The target is a DsbA family protein from Streptomyces, or possibly one domain of it. The site is a largely helical surface with a stretch of strand beside it, where hydrophobic side chains lie among charged ones.

The target sequence is: MSDTDPARPVLDVWCALQCPDCRTALADLRALRDRFGDALEIRLRHFPLERHRHAHAAAQAAEEALAQGQGWPYAEAVLARTGELAERGELLLVEIARELGLDAEEMDTALIDGRHILIVDADQAEGKAIGVTGTPTYVIGGERLDGGKSQEGLRARIEEIAARLLDGRS

The binder is a nanobody, and it starts as: QVQLQESGGGLVQAGGSLRLSCAASGNISGIDYMGWYRQAPGKEREFVAGIFDVLTNYADSVKGRFTISRDNAKNTVYLQMNSLKPEDTAVYYCAAADVEVRKNYWGQGTQVTVSS

Here is the predicted structure of the unmutated complex.
């Protein structure tokens, strides 16, 4: 019997890690993970906003954390502390890495040498090309869902699409 | 494996122009984002210009003076630099990304020196 392993559904979340609306969205993302587990991949896509002085550095830090195996735990920790990020900048980003048991010296080096700048800029460029204008913005099953104005009913719509895609796999 | 080769750098007087080229080769089918970055001595590498599909973006410091363009038939990206200033002096790097697999590619860099 052929091994047909179709790609699991992916929810792309364009997010700025200094954005309060992205922090608010964490509850919905937790609920989605609780419901779908490993059957739904939730991917962080970077869309740092110009008005957020430290959002680009936070995105780079999240990429380094991903390389070290803790992308989402790191991103969530940064989002929980957006007020502190506004005041402390990169010092906080390195401190969070240390708190999570990541290699904080490598994190500091990554923020200095710019190794992740390209991926963050590339995510942002793709976001602009598909019509992202604010964060959070979700893409699943080819549908773009704008969370920046209102999140009412948004999780339910995402759940509906994810369930339909999963039924199509079985 | 993607290779990026820059060319077109050099010495120019302030107010002058240069055109940088970056030819991409290898397994380039997943590359949709390309850009130019620069690094002056003692400074961090900074974004200059990028192109994704047909959409372009520029650093504020170069808007109106620099133009990025792409020739898909040649797999080449260009940076036309006009009204050059001494503060534009840097090594210019071509960059490309495959965001689906999270891979970065950088060129070796080409020196641009703007004399006053």

Every structure here is computed, as is every verdict on whether binding rises, falls or holds; nothing is measured. Numbering runs sequentially along each chain and follows no antibody scheme.

At the start, the binder's Y33 (CDR1), Y37 and W106 (framework), and A95, A97 and N104 (CDR3) surround target L118. CDR2 lies farther along that helix, near target A129, while the binder's E100 and R102 in CDR3 form salt bridges. Each round mutates the parent sequence, meaning the best design so far.

If we introduce Y33L and R102P, the prediction is much looser binding. No reliable pose emerges. Y33 had rested on target L118, D121, A122 and A125, and R102 had paired with target E63 and D123. Losing either the ring or the charge could be responsible.

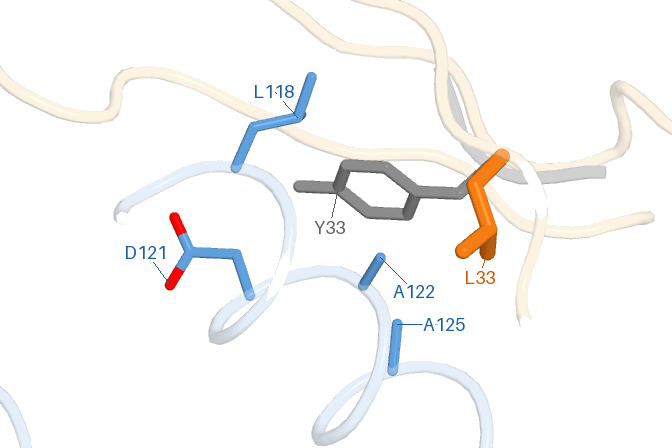
Y33L near target L118, D121, A122 and A125, with the variant laid onto the earlier pose (in close-ups, old side chains are gray, new ones orange and target residues blue). Dashes in these pictures mark polar contacts in a single prediction; the text follows the consensus of the predictions, so the two can differ.

If F52W and A96P are applied, predicted binding goes down. The larger CDR2 ring meets the same target residues, A125, E126 and A129, and position 96 still only grazes target L118. However, binder Y37 leaves target I117, and binder N104 loses its hydrogen bond to the target R115 backbone, so proline may be distorting the base of CDR3.

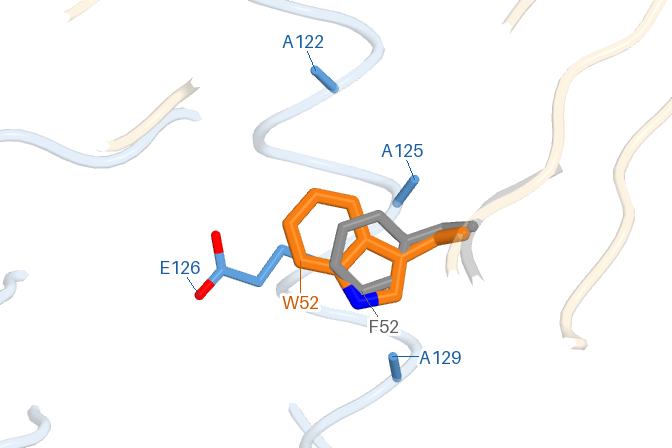
F52W beside target A122, A125, E126 and A129.

With A96V and N104W, predicted affinity decreases. Tryptophan keeps asparagine's contacts with target L118 and I119 but drops the bond to R115, and valine adds no real packing. Elsewhere, binder N57 bonds to target K128, while binder D32 approaches the like-charged target E126.

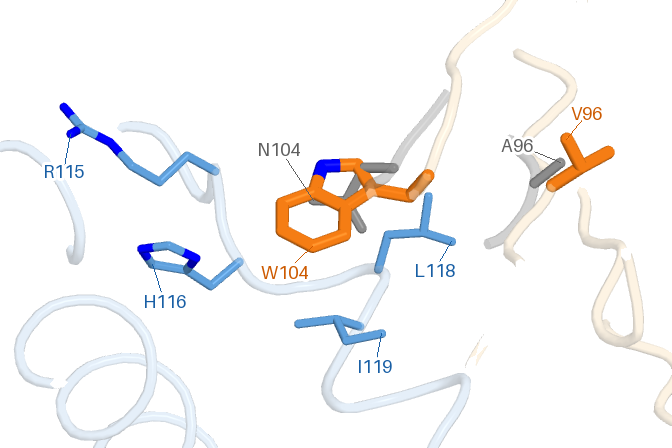
N104W and A96V with target R115, H116, L118 and I119.

Given A97V and R102E, the model expects diminished binding. V97 reaches target A122 as well as L118, though binder V99 loses A122. Charge reversal is the likelier culprit, since E102 gives up the salt bridges and puts an acid beside target E63.

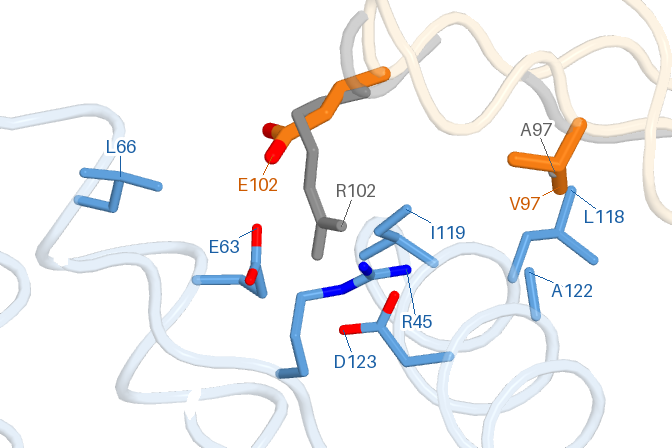
R102E and A97V among target R45, E63, L66, L118, I119, A122 and D123.

Introducing L55H and K103P gives far looser predicted binding, and the model cannot place the binder with confidence. L55 had leaned on target K128 and A129, whereas K103 only brushed target I119. A more polar CDR2 contact or a constrained CDR3 backbone could each explain this.

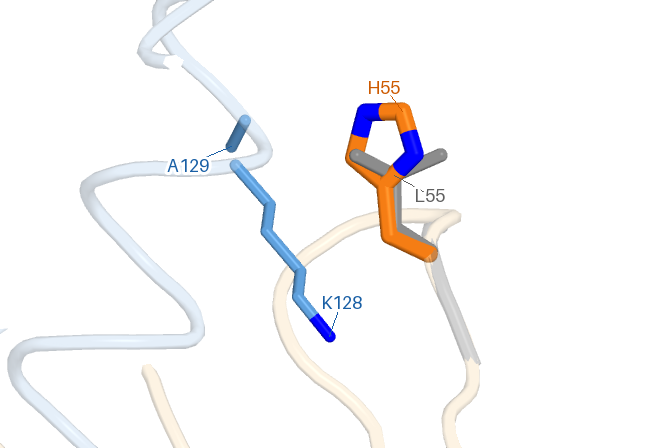
L55H near target K128 and A129, with the variant laid onto the earlier pose.

If Y33F and Y105L are applied, computed binding stays about flat, and the parent sequence is kept. F33 loses target D121 but holds L118, A122 and A125, suggesting that the hydroxyl is dispensable. Position 105 in CDR3 remains marginal to target L118, and binder N57 gains a bond to target K128.

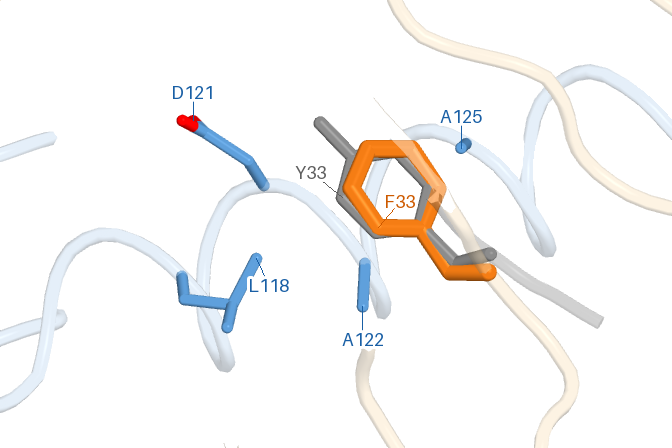
Y33F against target L118, D121, A122 and A125.

With L55G and E100S, affinity is predicted to decrease. Neither new residue holds a steady contact, so the packing on target K128 and A129 and the salt bridge to target R43 both disappear. Binder Y33, V99 and W106 also shed contacts, as though the interface loosens once its edges are released.

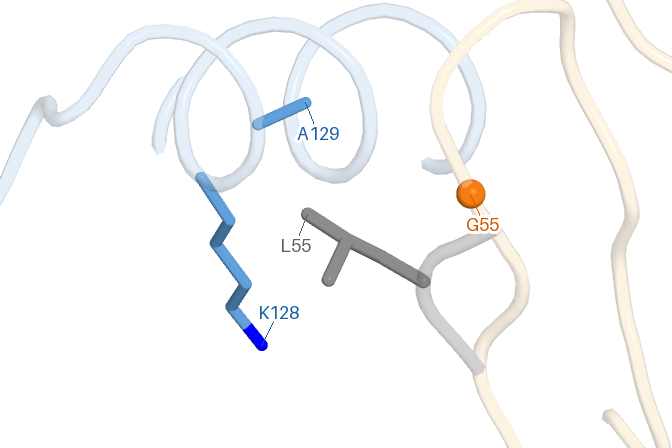
L55G beside target K128 and A129.

Given A96V and V99H, the model expects weaker binding. H99 trades packing on target A122 for packing and a hydrogen bond with target E126, while V96 stays peripheral. The new bond may not repay the lost fit, or valine at 96 may carry its own cost.

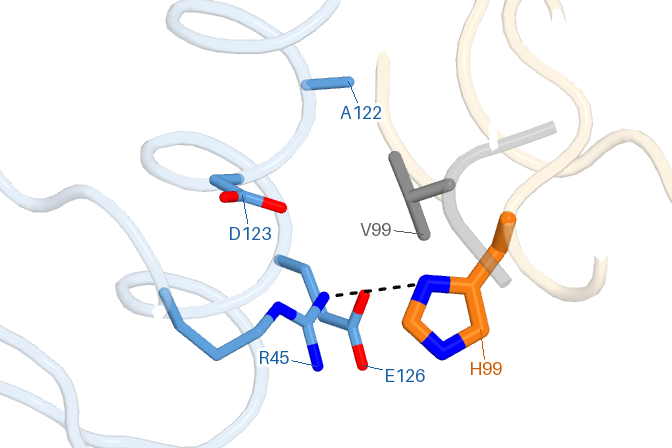
V99H with target R45, A122, D123 and E126.

If we introduce A95V and R102W, predicted binding is much looser, with no trustworthy pose. Valine may crowd target L118, which alanine already touched, and tryptophan cannot replace arginine's charge pairing with target E63 and D123.

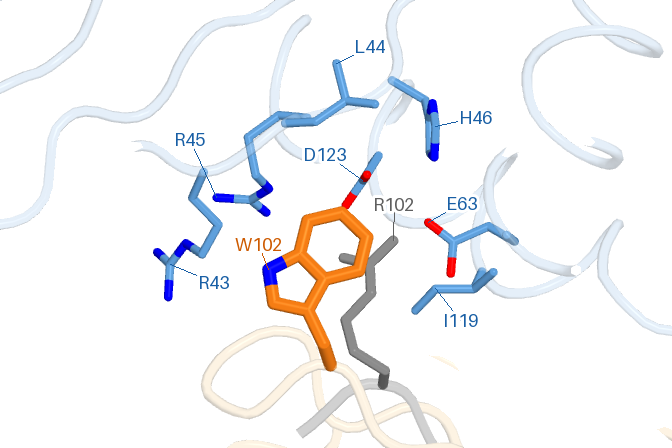
R102W near target R43, L44, R45, H46, E63, I119 and D123.

If Y33V and N57Y are applied, modelled binding goes down. V33 retains only target L118 and A122, while Y57 in CDR2, where asparagine skimmed target K128, lands on L118 and D121. The binder shifts, picking up target I112 and G114 through its framework, but binder Y37 loses its bond to D121, and F52 and A95 lose packing. The new contacts apparently do not repay the old.

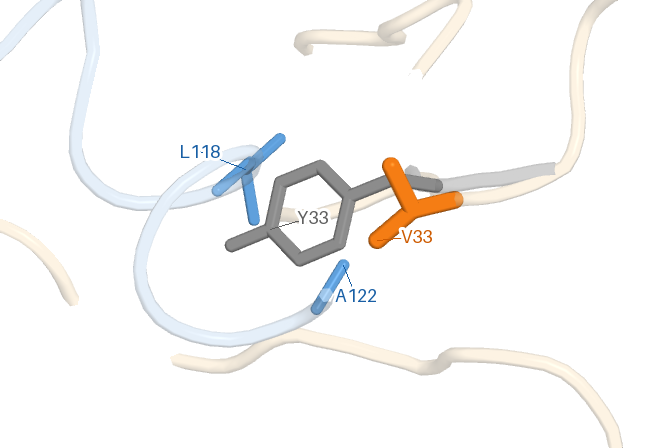
Y33V with target L118 and A122, the old binder laid onto the new pose.

With L55I and R102H, predicted affinity falls. Isoleucine keeps target A129 but misses K128, and binder Y37 slips off target I117. Histidine hydrogen-bonds to target E63, probably a poor substitute for arginine's salt bridges.

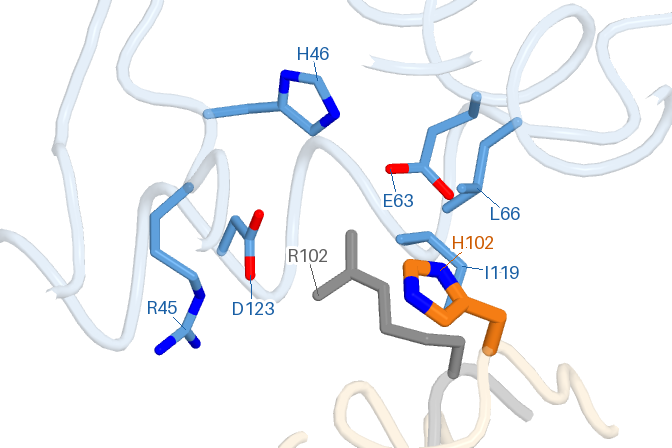
R102H among target R45, H46, E63, L66, I119 and D123.

Given A96P and R102N, the model expects greatly diminished binding and finds no convincing arrangement. Position 96 had little contact to lose, so any harm there is probably to loop shape. Asparagine is shorter than arginine and uncharged, a poor partner for the target's acids.

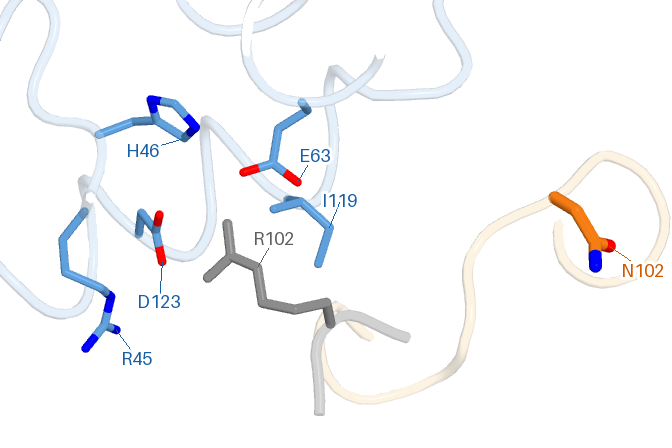
R102N near target R45, H46, E63, I119 and D123, with the variant laid onto the earlier pose.

If we introduce V99T and N104S, the prediction is tighter binding, and both mutations enter the parent sequence. Threonine, shaped much like valine, keeps target A122 and adds a hydrogen bond to E126; histidine had made that bond but lost A122. S104 keeps target L118 while giving up I119 and the R115 bond, which therefore seems inessential. Threonine's dual role is an appealing explanation, but neither mutation is tested alone.

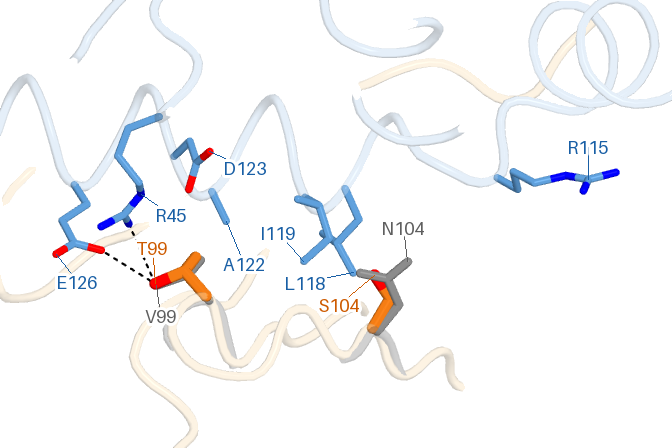
V99T and N104S with target R45, R115, L118, I119, A122, D123 and E126.

If Y33R and A96G are applied, predicted binding drops. R33 keeps target L118 and A122 and forms a salt bridge with E126, but sits near the positive target R45. G96 still contributes little contact. The pose moves, CDR2 repacks along the helix, and binder T99 and E100 lose target A122 and R43 respectively, so the new bridge seems to come at the expense of the overall fit.

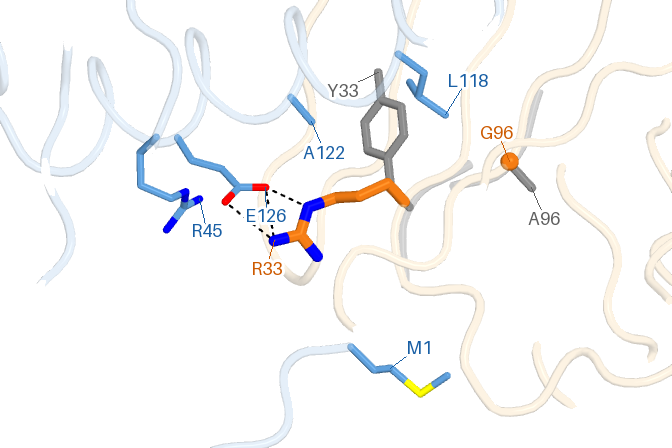
Y33R and A96G with target M1, R45, L118, A122 and E126, the old binder laid onto the new pose.

With T99K and R102F, predicted affinity decreases sharply. K99 leaves target A122 and E126 for I119 and a salt bridge with D123, close to the like-charged R45. F102 touches target L66 but pairs with neither acid. Binder S104 bonds to target R115, yet E100 loses target R43 and F52 loses A129. Moving the positive charge to 99 does not appear to compensate.

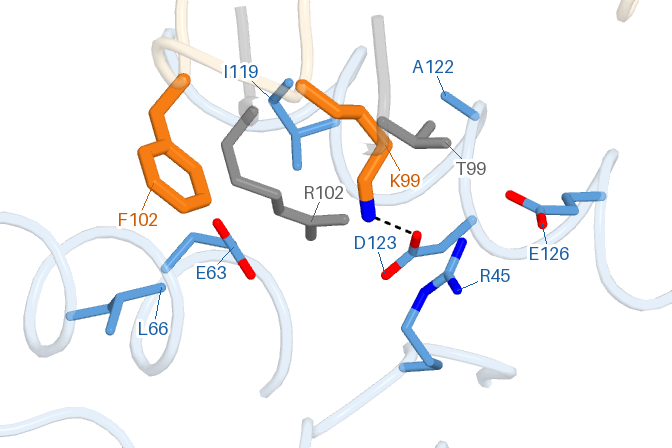
R102F and T99K among target R45, E63, L66, I119, A122, D123 and E126.

Given D32N and Y33W, the model expects improved binding, and both mutations are carried forward. N32 just grazes target E126, where aspartate had no steady contact, and removing the charge may ease repulsion. W33 covers target L118 and A122 but no longer D121 or A125. Binder R102 and S104 gain target I119, while A97 loses L118. The contacts alone do not clearly explain the gain.

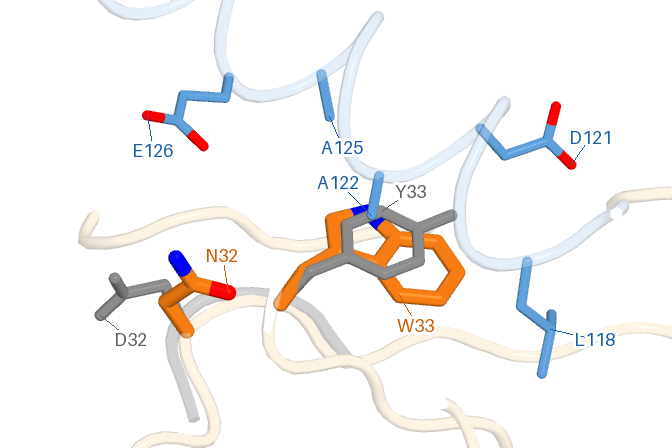
Y33W and D32N with target L118, D121, A122, A125 and E126.

The best design overall carries D32N, Y33W, V99T and N104S. It has a confidently modelled interface and far better predicted binding than the start. Its sequence is: QVQLQESGGGLVQAGGSLRLSCAASGNISGINWMGWYRQAPGKEREFVAGIFDVLTNYADSVKGRFTISRDNAKNTVYLQMNSLKPEDTAVYYCAAADTEVRKSYWGQGTQVTVSS

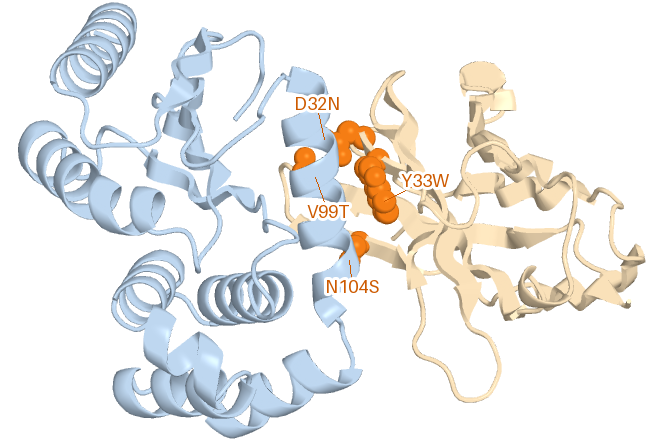
The whole final complex, with the target pale blue, the binder pale orange and side chains that differ from the start as orange spheres.

The predictions favor a binder that encloses target L118, using an aromatic ring at 33, framework Y37 and W106, and small residues at 95 and 104, with Y37 also hydrogen-bonding to target D121. Farther along the helix, they favor keeping binder F52 and L55 against the surface around target A129, and a neutral residue at 32 near target E126. Position 99 suits a compact polar side chain: in the final model, T99 rests on target A122 and bonds to R45 and E126. The charges to keep are binder E100 opposite target R43, and binder R102 opposite target E63 and D123.

Because mutations come in pairs, individual blame is uncertain. Still, every variant that replaces binder R102, A96 or L55 is predicted to bind worse, as are those with proline in CDR3, long or bulky residues at 99, tryptophan at 104 or a non-aromatic residue at 33.